The binder covers a largely hydrophobic surface of a bacterial PIN domain-containing protein, formed by several strands, their adjoining loops and the end of a helix.

Target sequence: MAGKTGYTRVLRYFLIDTCLLIKGTEDSNIFFNFYNELNIKYQPVFLIHEGIKFEFLRSAVSADVKQKREELLNILDVTVLPQNKFDDDILQIAQIYHANKVQPNQIHYIDVINAAILNQFAGRVHLLTIDNNDYPPCLFNYEEFFSMEKNNQRSIVGEYIFSKEKYHEGLVKLAAATKEIKK

The starting design is a three-helix minibinder of 66 residues: MTKIERKFLQMNYKALEKGDEELEEKYKKKFKEHWMKKYKDDDEENFDKIFKKRMKEIIKEAAKKN

Backbone model:
Amino acid sequence: MAGKTGYTRVLRYFLIDTCLLIKGTEDSNIFFNFYNELNIKYQPVFLIHEGIKFEFLRSAVSADVKQKREELLNILDVTVLPQNKFDDDILQIAQIYHANKVQPNQIHYIDVINAAILNQFAGRVHLLTIDNNDYPPCLFNYEEFFSMEKNNQRSIVGEYIFSKEKYHEGLVKLAAATKEIKK
Amino acid sequence: MTKIERKFLQMNYKALEKGDEELEEKYKKKFKEHWMKKYKDDDEENFDKIFKKRMKEIIKEAAKKN
């Protein structure tokens, strides 16, 4: 092994949140700083699903914006995951959030879908997001952050890992609550 | 990509999809052993690049079946 630069980095699969992708097209220079930081630590494989792709592309108003968004997906060499046929975990995840007093207006349906997909991969796919409150600690572990600066303000890209252990604990809690007899 | 290489990578992706880390590593190892033997390449950095490229192909193929 040469021990040179560059390839001691771990290969890592990442699901990229829609808001991070949108920010990347709006502020490409600062996104590039985050991208460079990520590539120092990892050999990333960037993944999205059809829902993220739809949300990312549907908000492109002009041809110029649409072209920039498609260009970003190509630069990242984003790979689109197979469409899930059905995922029963979505409701259970939403119920676990409710049981842990996560505010309903804090978590959008797409964030619950993302959590369900990350649960399916049992933490082998990590999440990258700028919406750090949308993936609460009752199901996620915070792994790392990466800096992204804009006009004297610093944005943080968070790396989160879905915890099967926390998910199992949440399911046990829900099962106990379902069988509980009110006094 | 040969038939057996494709099979190992497809099994790796199925294991990834199920979150079965042990099985995922098993098929990555089987692919690596086959690839290094066939192409006489024991460069770990080059293998990582090849594995990454091939896995993207496998995932894209799986997505097209929808």

All structures and outcomes described here are model predictions, untested by experiment. Initially, the binder's Leu16 rests against the target's Tyr13, Phe121 and Arg124, while Glu21 and Glu24 of its second helix form salt bridges with that arginine. Its third helix runs across the target's Leu11, Val45, Asp77, Thr79 and Pro82. Each design is made from, and compared with, the incumbent, the best design so far. Substitutions always refer to the binder.

The first design combines Leu16Val, Glu24Asp and Lys52Arg, and computed binding falls sharply. No reliable pose remains. The shorter valine and aspartate may fail to reach the target's Arg124, and arginine may fit poorly where lysine lay against the target's Leu11 and Val45, but these effects cannot be separated.

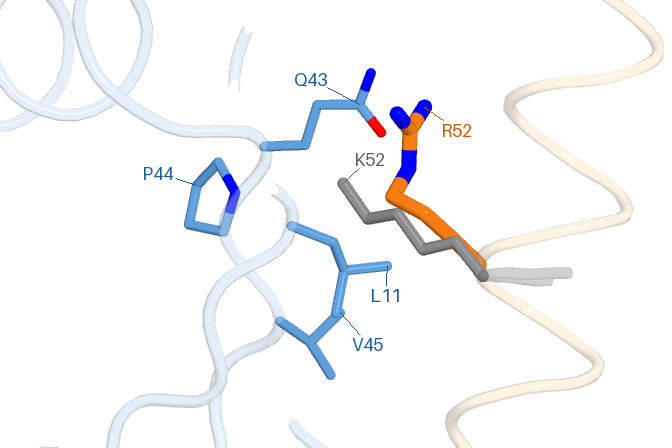
Lys52Arg beside target Leu11, Gln43, Pro44 and Val45, with the old side chain gray, the new one orange and target residues blue. The close-ups each come from a single predicted structure, whose polar contacts are dashed; the discussion ignores those that don't recur across predictions.

Gly19Leu with Asp48Ser is strongly disfavored by the calculation, which cannot place the binder with confidence. Both original residues only graze the target, Gly19 near Gln120 to Arg124 and Asp48 near Gln43, so lost contacts explain little. The loop may need the flexibility or small size of glycine.

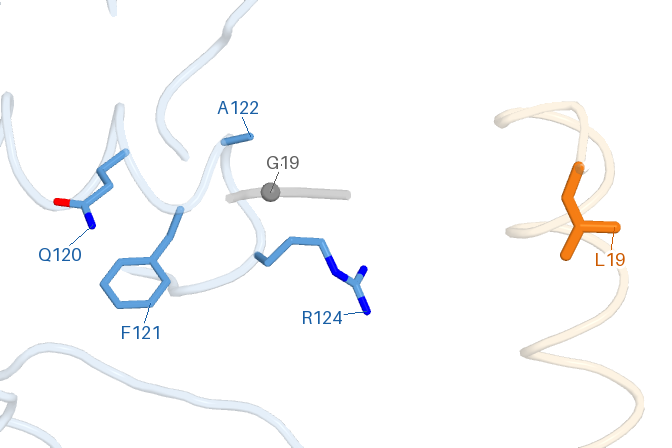
Gly19Leu, overlaid on the earlier pose, near target Gln120, Phe121, Ala122 and Arg124.

Glu17Arg and Ala63Met together are predicted to be beneficial. Arg17 keeps the contact with the target's Phe121 and adds packing on Gln120 and a hydrogen bond to its backbone. Where alanine met only the target's Pro82, the long, nonpolar methionine also reaches Leu81 and Phe121. The pose shifts, moving the binder's Ile59 from the target's Thr79 to Tyr13. Either substitution could account for the gain, and both enter the incumbent.

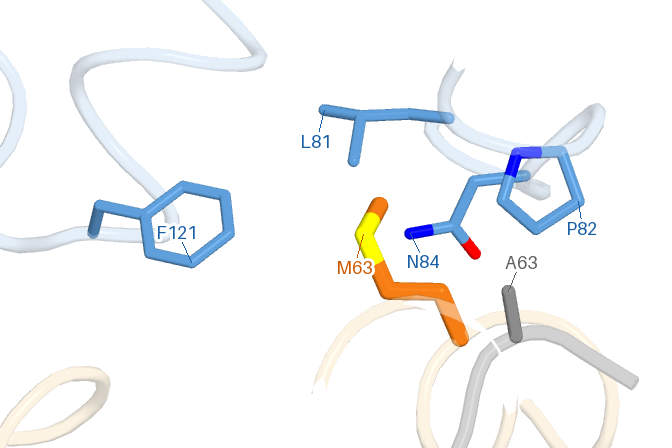
Ala63Met among target Leu81, Pro82, Asn84 and Phe121, with the old binder overlaid on the new pose.

A design carrying Leu16Phe, Lys18Tyr and Glu24Tyr scores far below the incumbent and has no dependable pose. Lys18 was peripheral, but a ring at position 16 may crowd the target's Tyr13 and Phe121, and tyrosine at 24 cannot replace the charge pairing with the target's Arg124.

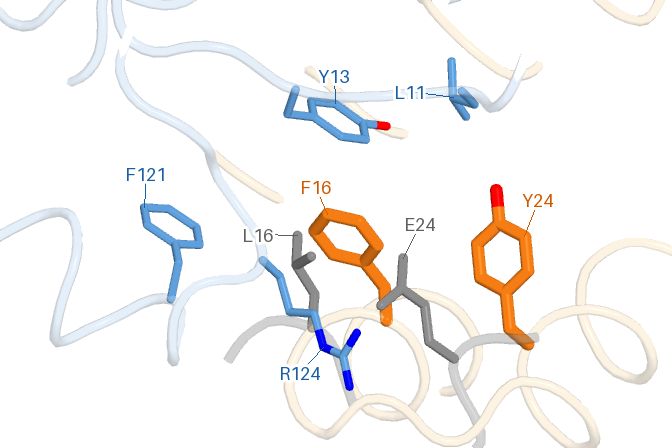
Leu16Phe and Glu24Tyr with target Leu11, Tyr13, Phe121 and Arg124.

Glu24Ala with Phe51Val is predicted to diminish binding severely, leaving the placement uncertain. Alanine cannot form the salt bridge to the target's Arg124, and valine offers much less surface than phenylalanine for covering the target's Leu11.

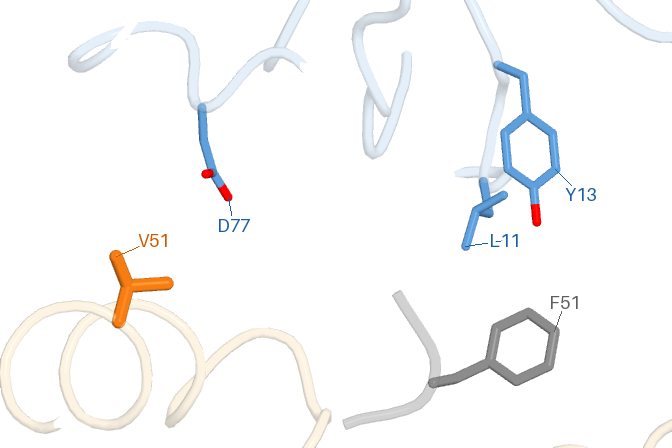
Phe51Val, overlaid on the earlier pose, near target Leu11, Tyr13 and Asp77.

With Arg17Glu and Glu24Gln, computed binding goes down steeply and no convincing complex forms. The reversion removes the arginine that bonded to the target's Gln120, but the starting design held a pose with Glu17. Suspicion therefore falls on Gln24, which resembles glutamate in size but lacks the charge that complements the target's Arg124.

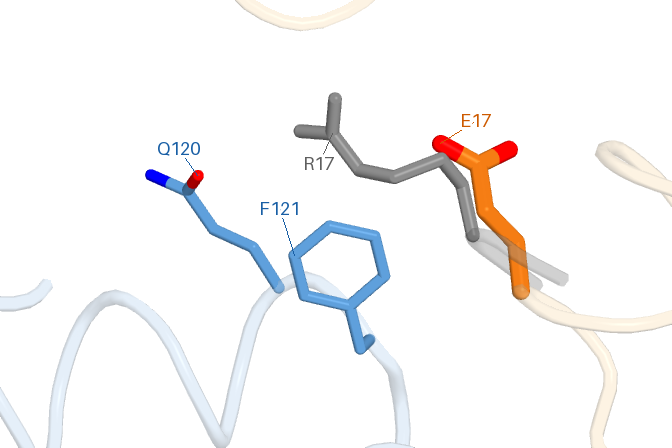
Arg17Glu beside target Gln120 and Phe121.

The pairing of Arg17Gly and Lys28Arg is predicted to be deleterious. Glycine gives up the hydrogen bond to the target's Gln120 and most of the packing there and on Phe121, and it may also weaken the helix. Position 28, which only brushed the target's Leu11, now makes no consistent contact, so the loss at 17 is the likelier cause.

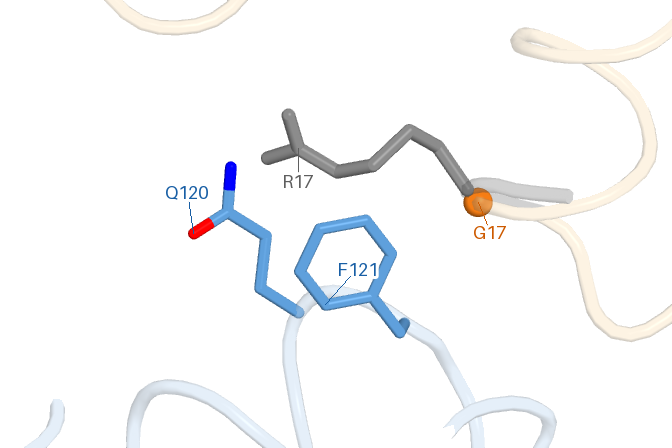
Arg17Gly beside target Gln120 and Phe121.

Asp48Met with Asn66Ile is favored by the calculation. Methionine trades a hydrogen bond with the target's Gln43 for packing on Leu11 while still touching Gln43, plausibly extending the hydrophobic cover of this strand. The terminal Ile66 lies only loosely near the target's Asn84, Phe86 and Gln120. Elsewhere, the binder's Lys56 and Ile59 gain the target's Thr79 and Phe121, respectively, and the backbone of binder Met63 bonds to target Asn84. Both substitutions are carried forward.

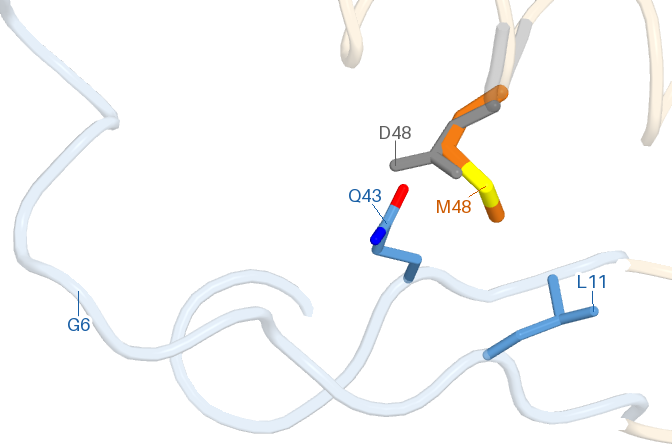
Asp48Met with target Gly6, Leu11 and Gln43.

Glu24Leu and Ile66Val yield a design that scores far below this incumbent, without a credible pose. Because the change at 66 merely trims a lightly engaged terminal residue, the loss of the salt bridge from Glu24 to the target's Arg124 is the more probable explanation.

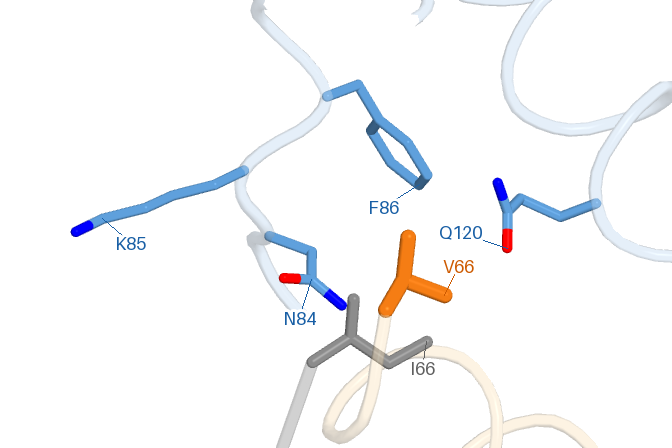
Ile66Val near target Asn84, Lys85, Phe86 and Gln120.

Met55Leu with Lys56Phe is predicted to diminish binding. Position 55 remains at the fringe of the target's Tyr13. Phe56 gives up the lysine's bonds to the target's Asp77 and spreads over Tyr13, Leu47, Thr79 and Leu81. Although the binder's Lys52 takes over Asp77, it leaves the target's Leu11, while binder Arg17 and Ile59 lose target Phe121 and Tyr13, respectively. The bulky ring may gain its contacts at the expense of established ones.

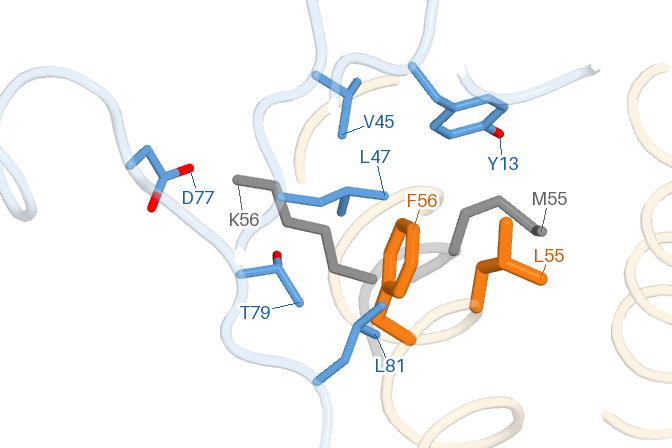
Lys56Phe and Met55Leu with target Tyr13, Val45, Leu47, Asp77, Thr79 and Leu81.

The combination of Lys18Glu and Met55Ser is predicted to be neutral, and the incumbent stands. Position 18 stays marginal, near the target's Ala122, despite its reversed charge. Ser55 gains a hydrogen bond to the target's Tyr13, but the binder's Met63 slips off target Leu81, so small gains and losses may cancel.

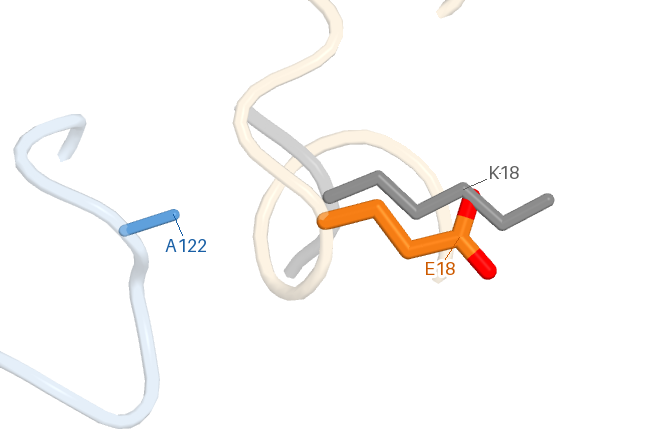
Lys18Glu near target Ala122.

For Lys18Arg, Phe51Leu and Met63Gln, computed binding drops greatly. Leu51 still meets the target's Leu11, and the backbone of Arg18 gains a hydrogen bond to the target's Lys164. Gln63, however, loses the target's Phe86 and the backbone bond to Asn84, and sets a polar amide against Leu81, Pro82 and Phe121. The binder's Arg17 also loses a hydrogen bond to target Gln120.

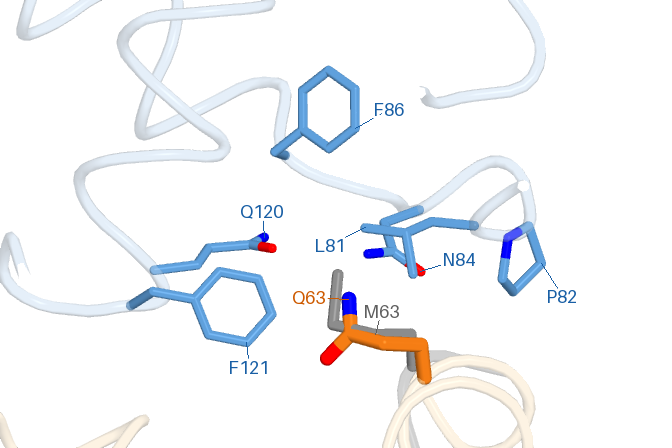
Met63Gln among target Leu81, Pro82, Asn84, Phe86, Gln120 and Phe121.

Lys60Gly with Met63Gln is disfavored by the calculation. Position 60 has little contact before or after. The losses at binder positions 63 and 17 recur, and Ile59 leaves the target's Phe121. The repetition suggests that glutamine suits this nonpolar patch poorly, although it is never tested alone.

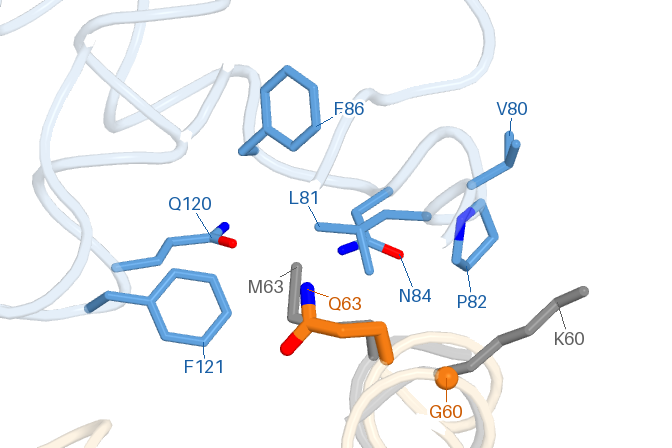
Met63Gln and Lys60Gly with target Val80, Leu81, Pro82, Asn84, Phe86, Gln120 and Phe121.

Glu24Gln, Met48Ile and Ile59Gln are together predicted to be highly deleterious, and no pose is well supported. The charge facing the target's Arg124 is removed again, a branched residue replaces the flexible methionine on target Leu11, and an amide replaces isoleucine against target Tyr13 and Phe121. Any of these could contribute.

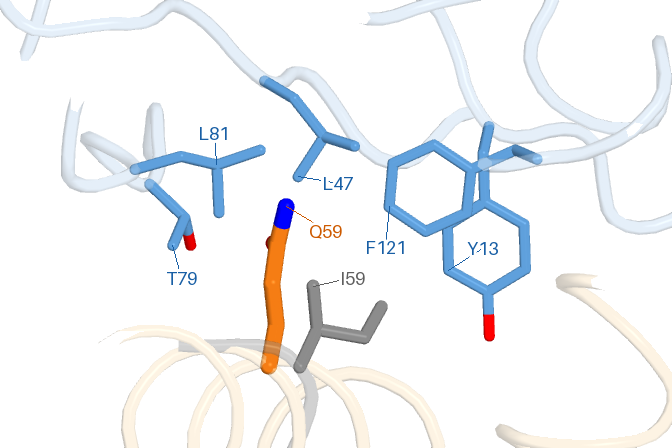
Ile59Gln, overlaid on the earlier pose, with target Tyr13, Leu47, Thr79, Leu81 and Phe121.

A design with Leu16Phe, Glu24Asn and Lys65Tyr scores far below the incumbent, with its position on the target unresolved. Lys65 had no lasting contact, which points to the enlarged residue at 16 or the neutral one at 24, both replacing partners of the target's Arg124.

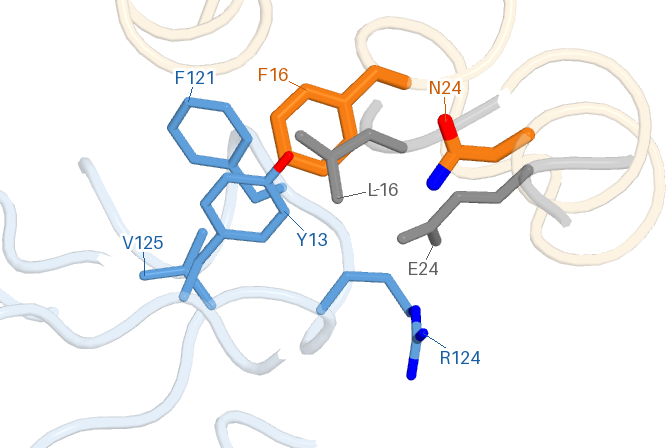
Leu16Phe and Glu24Asn, overlaid on the earlier pose, with target Tyr13, Phe121, Arg124 and Val125.

Under Ile59Lys and Met63Val, computed binding goes down drastically. No trustworthy pose survives even though Glu24 is intact. Lysine would bring a charge against the target's Tyr13 and Phe121, and valine probably cannot span the patch from Leu81 to Phe86 as methionine does.

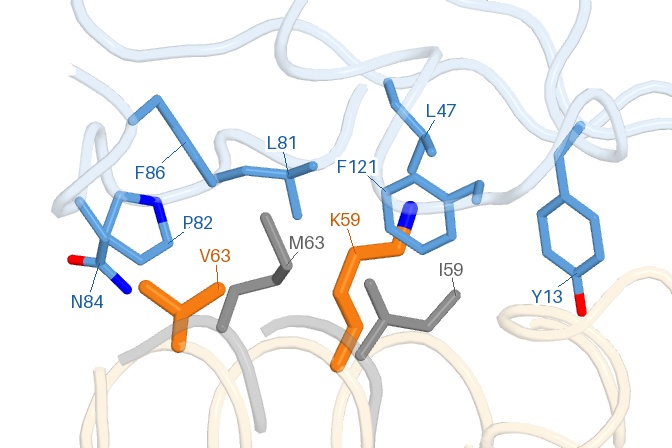
Met63Val and Ile59Lys, overlaid on the earlier pose, with target Tyr13, Leu47, Leu81, Pro82, Asn84, Phe86 and Phe121.

Lys60Leu with Met63Leu scores about level with the incumbent and is not retained. Leu63 keeps the target's Leu81, Pro82 and Phe86 but loses Phe121 and the bond to Asn84, while binder Ile59 and Lys64 also shed contacts. Leu60 packs on the target's Thr79 and Leu81, which the lysine scarcely engaged, and this may compensate.

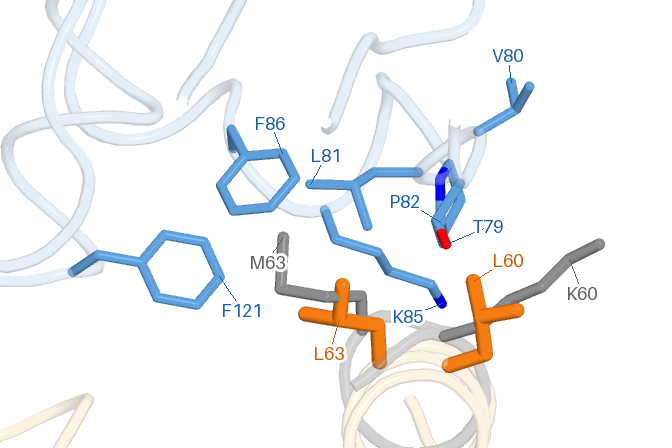
Met63Leu and Lys60Leu with target Thr79, Val80, Leu81, Pro82, Lys85, Phe86 and Phe121.

His34Tyr, Lys38Tyr and Lys56Pro are jointly predicted to boost binding, and all are kept. Positions 34 and 38 make no sustained contact with the target before or after. Pro56 retains the target's Thr79 but relinquishes Val45 and the bonds to Asp77, while the binder's Met55 settles onto target Tyr13. The contacts do not readily explain the gain, particularly as proline usually disrupts helices; a change in the binder's own shape is one possibility.

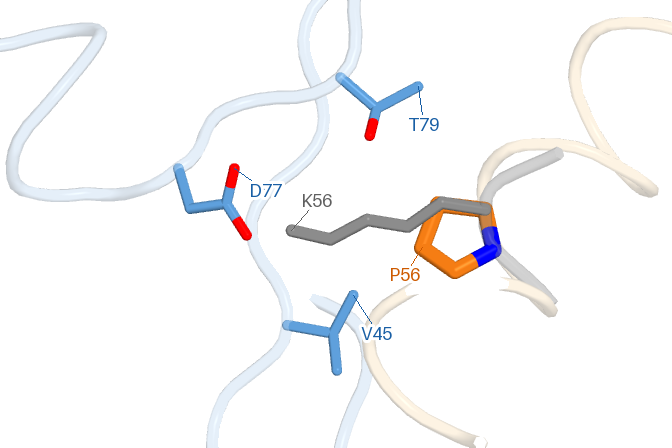
Lys56Pro with target Val45, Asp77 and Thr79.

This last design is the best overall, scoring far above the start with a confidently predicted interface. It carries Glu17Arg, His34Tyr, Lys38Tyr, Asp48Met, Lys56Pro, Ala63Met and Asn66Ile.

Final sequence: MTKIERKFLQMNYKALRKGDEELEEKYKKKFKEYWMKYYKDDDEENFMKIFKKRMPEIIKEAMKKI

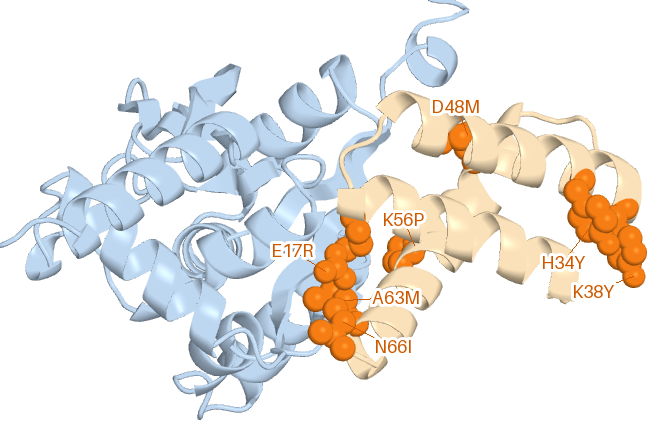
The final complex, with the target pale blue, the binder pale orange and side chains that differ from the start as orange spheres.

The predictions favor a broad nonpolar face flanked by specific polar contacts. On the binder, Met48 and Phe51 cover the target's Leu11, Leu16 and Ile59 meet its Tyr13 and Phe121, and a long hydrophobic residue at 63, methionine or possibly leucine, lies over its Leu81 and Pro82. Arginine is preferred at binder position 17, where it bonds to the target's Gln120, and glutamates at 21 and 24 pair with the target's Arg124. Every design that replaces Glu24 loses its pose, even with aspartate or glutamine, suggesting that both charge and reach matter, though other substitutions always accompany the change. The salt bridge to the target's Asp77 appears dispensable, and binder positions 18 and 55 seem tolerant. With the same caution about combined substitutions, the predictions argue against replacing Glu24, resizing Leu16, shrinking Phe51, putting bulk at Gly19 or an aromatic ring at 56, and introducing polar side chains at 59 or 63.